# Fitting a nanobody to a GyrI-like domain

The binding site on this GyrI-like small molecule binding domain-containing protein from Bhargavaea poses a mixed chemical problem. Aromatic and aliphatic side chains lie among glutamates, lysines and histidines, so a binder must cover greasy surface without stranding polar groups away from water.

The target sequence: MKLKTVNKQFRLVGVKGTGAFEEFGTLVPKAAQEVIVRSGGIESVAGKEIAVFEPKKSHDHLEGEFYVGLLVDVPLDKVPLGMTYMEVLGHYATARGTMEDLQGLHAALLKQTMESGFHINREEYIVEVYIPADTGEEVEIYLPILSQNTAG

The starting nanobody (VHH): QVQLVESGGGLVQAGGSLRLSCAASGSSVSDLTIGWYRQAPGKQRELVAAIYVNGRTSYADSVKGRFTISRGNAKNTVYLQMNSLSVEDTAVYYCAAEGLNPGATSWAALYDLYWGQGTQVTVSS

In silico complex, binder last:
């Protein structure tokens, strides 16, 4: 498999969550319900939702921050109470797959990234874009990476 | 679970050499991206050298040409050869490894980073 890389910017309006990395599977859907309640009239790009996640910085770093919200294509001057407008810009390794195999998709992308000689940029958010589809929801993952700009 | 143990630090005169070792357990070093970091008093921790899964290496400009990172698969150890040392190289040196966390039940916990305890390098003039 070949690793796909891109430079990309994301704009979102979302709600902040925090908690244990091991509990994100429960916490993120809960935050997504809050987005539904608060987002009042904001139009997402093609119905897409987005989440951004703080990466683990060490084995002992057990809790992290995330934002869940709506993908937007223009900056917003006003956001609903309890929501935040954000821009995230980075260089990413990326993969697309189904929500049914989300953990497997992340594992495969991480493995490909390491095998391709990239270092994860732990100062940037990991990005998931959720895409409505006829047979179920799909996801694009964007893993922030540092370039291979030095030879030994 | 990946564990890393650094060794090889100590006191050395300027112009001298040291070789640091990062012994890994819980995974093969050939499946990990391993970096050497250093932190001098009052400074932020900085990456000085890395060896990637594909065998490529990278170096900070401040150490390029003087430091060499390498992998010894038989001993499951990553080495940092440090030559032409100067007082500015005085720091605690840490190794760190990126790899899958086999115990993770959530994808967010898969993106793990394992740190060693550090080894002191002191360069005297």

Residues are numbered sequentially along each chain, without an antibody numbering scheme. All structures and binding effects here are computed rather than measured. Each trial modifies the working design, meaning the best one so far, and is compared with it.

## 1. What does Ser28Thr do in CDR1?

The variant ranks about the same, and the working design stays as it is. Threonine adds a methyl group while keeping the hydroxyl, but neither residue makes a lasting contact with the target.

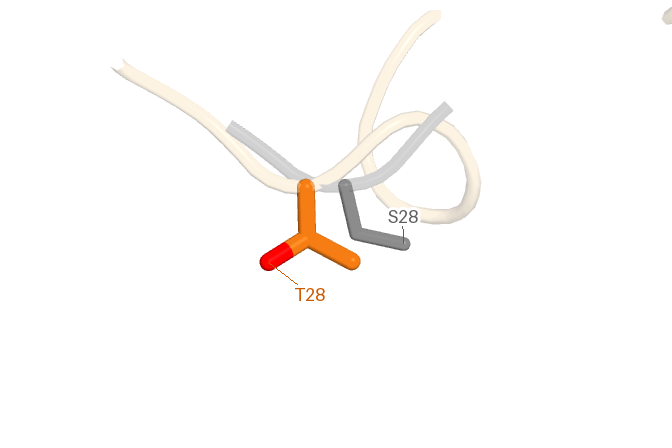
Ser28Thr, with the old side chain gray and the new one orange; target residues, blue in these close-ups, are too distant to appear here. Only one of the repeated predictions is pictured each time, with dashes for its possible hydrogen bonds; the discussion ignores those that don't recur across predictions.

## 2. How does Val53Arg/Gly103Asn fare?

Predicted affinity is essentially unchanged, so neither change is kept. In CDR2, Val53 rests against the target's Met114 and Glu115, whereas the longer, charged arginine only grazes them and Lys111. In CDR3, glycine and asparagine alike hardly reach target Glu22.

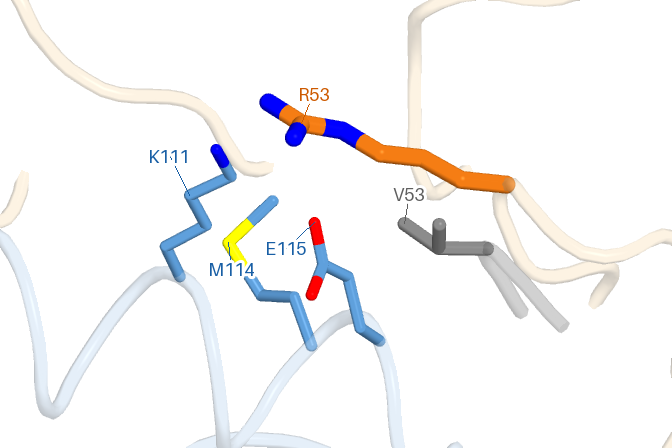
Val53Arg beside target Lys111, Met114 and Glu115.

## 3. What happens when Ala109Glu adds a charge to CDR3?

Predicted affinity increases, and Glu109 joins the working design. Like alanine, it lies against target Glu22, now bringing two negative charges close together, and the binder's Thr105 and Ser106 lose hydrogen bonds to that residue.

Elsewhere, binder Tyr52 gains a hydrogen bond to the backbone of target Gly117, and binder Ser58 gains one to target Gln148. These may compensate, but the local contacts do not explain the gain.

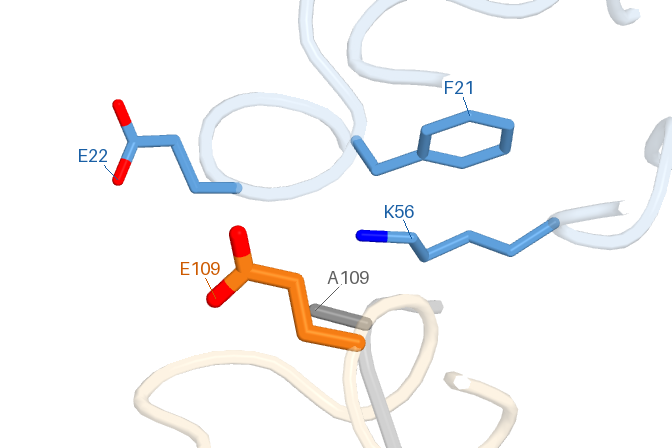
Ala109Glu with target Phe21, Glu22 and Lys56.

## 4. How does a smaller ring, Trp107Phe, compare?

It underperforms in silico, so tryptophan stays. This CDR3 residue nestles among the target's Phe53, Leu102, Gln103, His106, Ile126 and Glu128. Phenylalanine gives up Gln103 and Ile126, and binder Ser58 loses its bond to target Gln148. The rigid, shorter ring may fit this pocket less well.

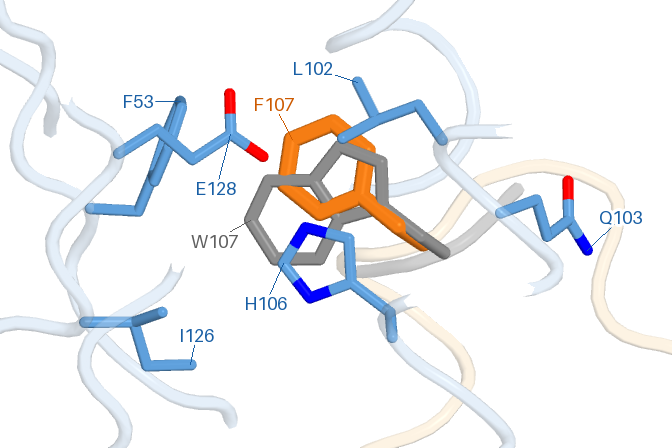
Trp107Phe among target Phe53, Leu102, Gln103, His106, Ile126 and Glu128.

## 5. What about a flexible side chain, Trp107Met?

This variant scores about level with the working design, which keeps Trp107. Of tryptophan's target partners, methionine retains only Gln103 and His106, so the extent of contact alone cannot explain the results here. Flexibility may let the loop settle differently: binder Ser106 gains a hydrogen bond to target Glu22, and binder Leu110 meets the target's own Leu110.

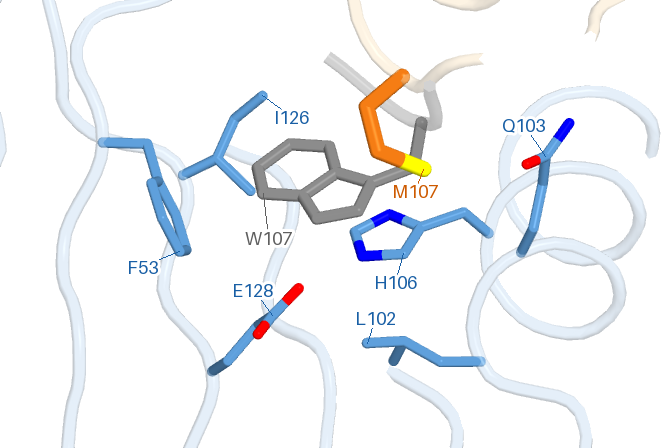
Trp107Met among target Phe53, Leu102, Gln103, His106, Ile126 and Glu128.

## 6. Where does Tyr52Phe/Thr105Pro rank?

It ranks higher, and both changes are carried forward. Without its hydroxyl, CDR2 residue 52 loses the hydrogen bond to the backbone of target Gly117, but the ring still covers Met114, Gly117 and Phe118 and now adds His119.

In CDR3, proline presses against target Glu22, which threonine only brushed, and binder Leu100 gains contact with target Lys111. Better packing or a stiffer loop could be responsible, though this trial cannot separate the two changes.

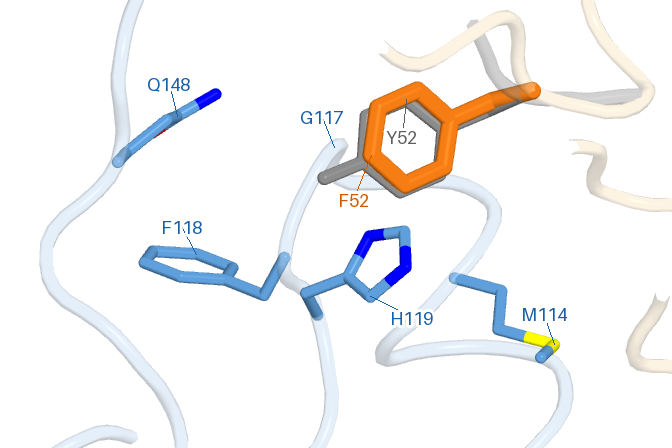
Tyr52Phe with target Met114, Gly117, Phe118, His119 and Gln148.

## 7. What follows from Ser106Tyr/Leu110Lys in CDR3?

Predicted affinity decreases sharply, and the pair is dropped. In the working design, Ser106 hydrogen-bonds to the backbone of target Phe21 and touches Glu22, while binder Leu110 leans on target His106 and Ala107. The variant cannot be placed reliably, so its contacts are unknown. Crowding by tyrosine and the cost of burying lysine's charge are both plausible causes.

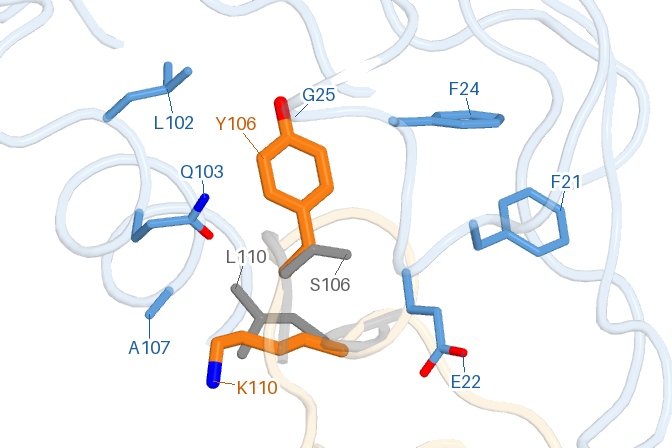
Ser106Tyr/Leu110Lys with target residues including Phe21, Glu22, Gln103 and Ala107.

## 8. What is the effect of Thr57Asn/Tyr59Phe in CDR2?

The ranking hardly moves, and neither change is adopted. Thr57 has a backbone hydrogen bond with target Ala151, and Tyr59 skims target Asn149, while their replacements hold no stable contact. Binder Ser106 also loses its bond to target Phe21, suggesting that these particular links are dispensable.

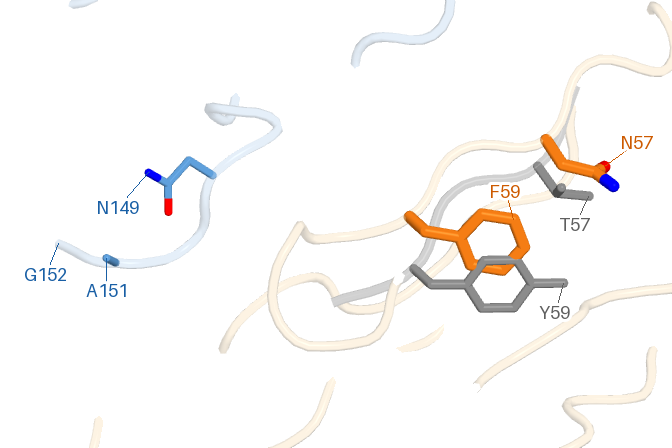
Thr57Asn/Tyr59Phe near target Asn149, Ala151 and Gly152.

## 9. How does CDR3 respond to Pro105Ser?

The variant scores below the working design, so proline remains. Serine only brushes target Glu22 and Gln103, where proline sat firmly against Glu22. Binder Asp112 also loses its salt bridge to target Lys56, although binder Val53 gains contact with target Met114. In this sequence context, proline may help position the loop.

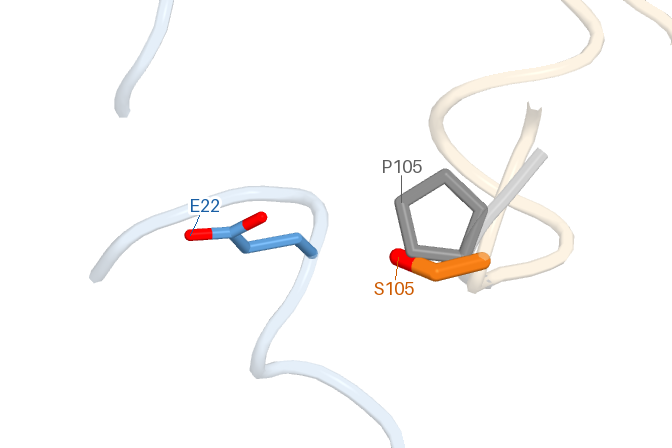
Pro105Ser beside target Glu22.

## 10. What if Phe52Tyr/Glu109Ala restores two starting residues?

The result ranks far lower, and Phe52 and Glu109 stay. Tyrosine keeps the target's Gly117, Phe118 and His119 but loses Met114. Alanine trades glutamate's packing against target Glu22 for glancing contact with Phe21, Glu22 and Lys56. The direction agrees with trials 3 and 6, but these modest shifts do not explain the size of the drop.

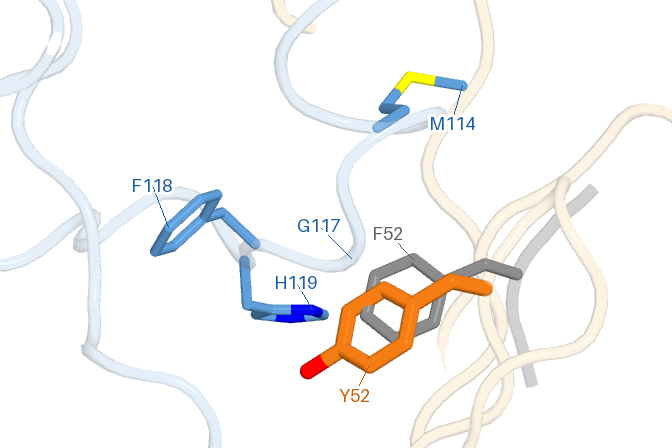
Phe52Tyr against target Met114, Gly117, Phe118 and His119.

## 11. What does Gly99Lys/Leu113Ile do near the ends of CDR3?

The pair outperforms the working design in silico and is kept. Neither glycine nor lysine at 99 engages the target consistently. Isoleucine, like leucine, lies against target Lys57 and Arg122 and shares a backbone hydrogen bond with His59.

Other contacts shift both ways: binder Trp107 gains a backbone hydrogen bond to target Gln103, while binder Tyr111 gains target Ile120 but loses His106. Replacing glycine and adding a beta-branched residue both restrict a backbone, so loop shape is a possible explanation.

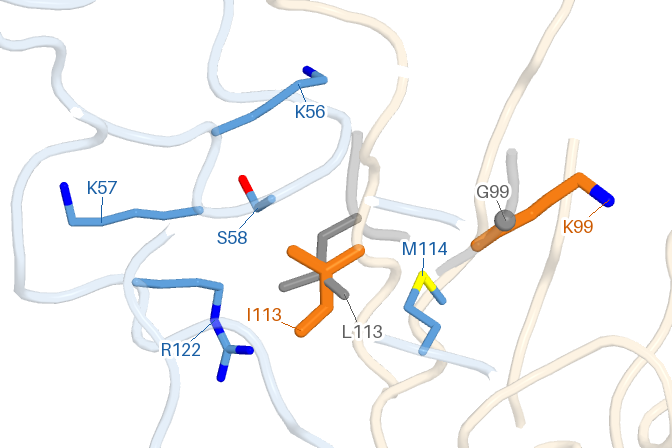
Gly99Lys/Leu113Ile with target Lys56, Lys57, Ser58, Met114 and Arg122.

## 12. How does Gly103Asp/Pro105Ser fare in CDR3?

It scores above the working design, and both changes go forward. Aspartate lightly touches target Gln103, where glycine had no regular partner. Proline by now only grazes that glutamine, and serine grazes it and Glu22. Elsewhere, binder Phe52, Arg56 and Trp107 gain packing with target Met114, Ser116 and Phe24, respectively.

Pro105Ser alone ranked lower in trial 9, so context appears to matter. Both its companion change and the background differ here, which prevents crediting Asp103 alone.

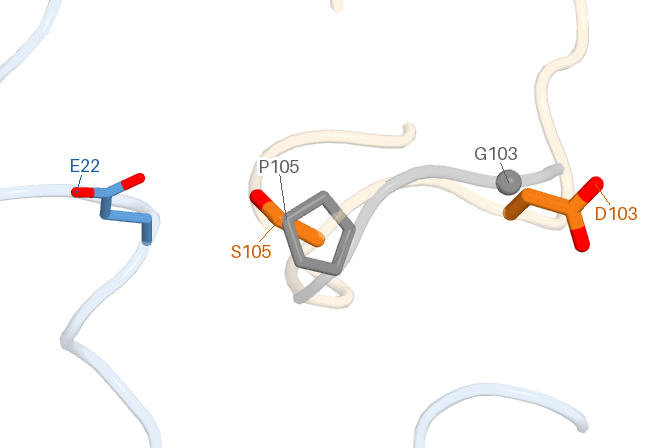
Gly103Asp/Pro105Ser near target Glu22.

## 13. What comes of Pro102Thr/Tyr111Phe in CDR3?

Predicted affinity decreases, and the working design is retained. Binder Tyr111 hydrogen-bonds to target His106, fits against His106, Leu110, Ile120, Ile126 and Leu143, and makes a backbone hydrogen bond to Arg122. Phenylalanine loses those bonds and sits against target Leu110, Met114, Ile120 and Arg122. Threonine at 102 gives up only proline's faint contact with target Gln103.

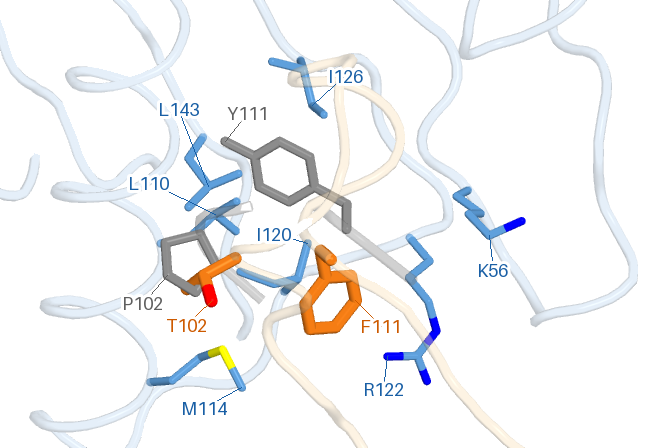
Pro102Thr/Tyr111Phe with target residues including Leu110, Met114, Ile120, Arg122, Ile126 and Leu143.

## 14. And how does Pro102Leu/Tyr111Phe compare?

This pair also ranks lower and is set aside. Leucine just reaches target Ala107, while Phe111 again lacks tyrosine's hydrogen bonds and its packing with target His106, Ile126 and Leu143. The repeated pattern suggests that the hydroxyl helps seat the ring, although both variants also remove the binder's Pro102.

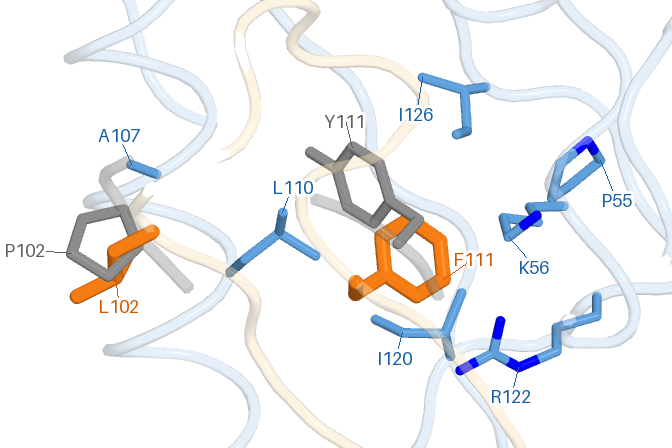
Pro102Leu/Tyr111Phe with target residues including Ala107, Leu110, Ile120, Arg122 and Ile126.

## 15. What happens when Glu98Phe/Tyr111Arg alters the charge of CDR3?

The variant underperforms heavily in silico and is not kept. Binder Glu98 normally hydrogen-bonds to target His119 and forms a salt bridge with Arg122, which binder Tyr111 also engages. No dependable binding geometry emerges for the variant. Removing that arginine's acidic partner could be costly, as could placing another positive charge in the largely hydrophobic pocket beside it.

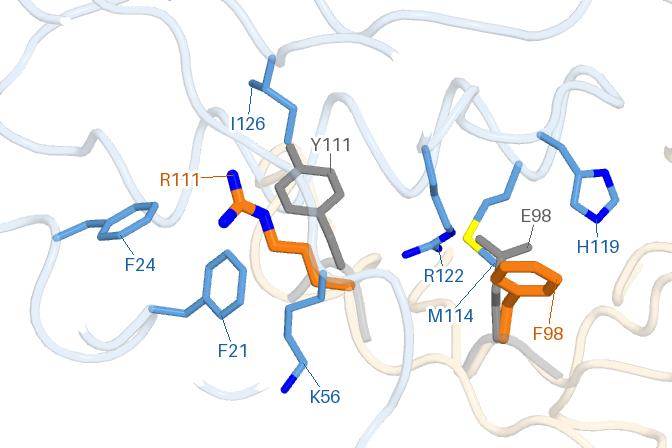
Glu98Phe/Tyr111Arg laid onto the earlier design's pose, with target residues including His119, Arg122 and Ile126.

## What this target wants from a binder

The best design overall comes from trial 12 and ranks far higher than the start, with a confidently predicted interface. It carries Tyr52Phe/Gly99Lys/Gly103Asp/Thr105Ser/Ala109Glu/Leu113Ile.

Its sequence: QVQLVESGGGLVQAGGSLRLSCAASGSSVSDLTIGWYRQAPGKQRELVAAIFVNGRTSYADSVKGRFTISRGNAKNTVYLQMNSLSVEDTAVYYCAAEKLNPDASSWAELYDIYWGQGTQVTVSS

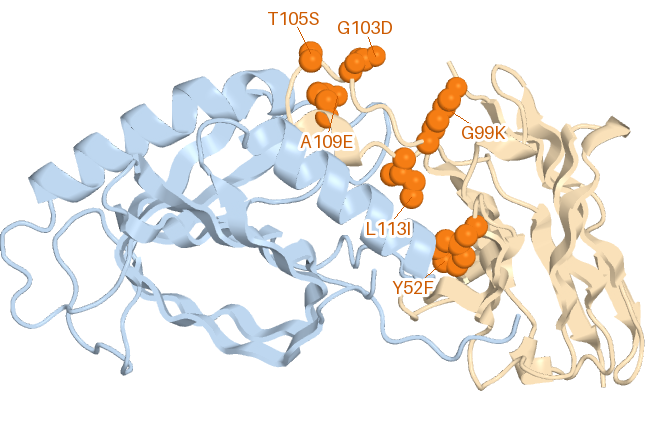
The final complex, with the target pale blue, the binder pale orange and side chains that differ from the start as orange spheres.

The predictions favor a CDR3 with large side chains in the target's hydrophobic pockets. Binder Trp107 reaches target Phe24, Phe53, Leu102 and Ile126, and methionine is a tolerated substitute. Binder Tyr111 combines nonpolar packing with a hydrogen bond to target His106. In CDR2, Phe52 covers target Met114, Gly117, Phe118 and His119.

Around this core, the favored design uses acidic residues. Binder Glu98 pairs with target Arg122, while Glu109 and Asp112 both form salt bridges with target Lys56 in the final model, which may help explain the benefit of Ala109Glu. Lys99, Asp103, Ser105 and Ile113 are supported only in the combinations tried, and the changes tested at binder positions 28, 53, 57 and 59 make little difference.

The predictions argue against phenylalanine at 107 and against losing Tyr111's hydroxyl together with Pro102. They strongly disfavor pairing a bulky ring at 106 with lysine at 110, replacing Glu98 and Tyr111 with phenylalanine and arginine, or reverting Phe52 and Glu109 together.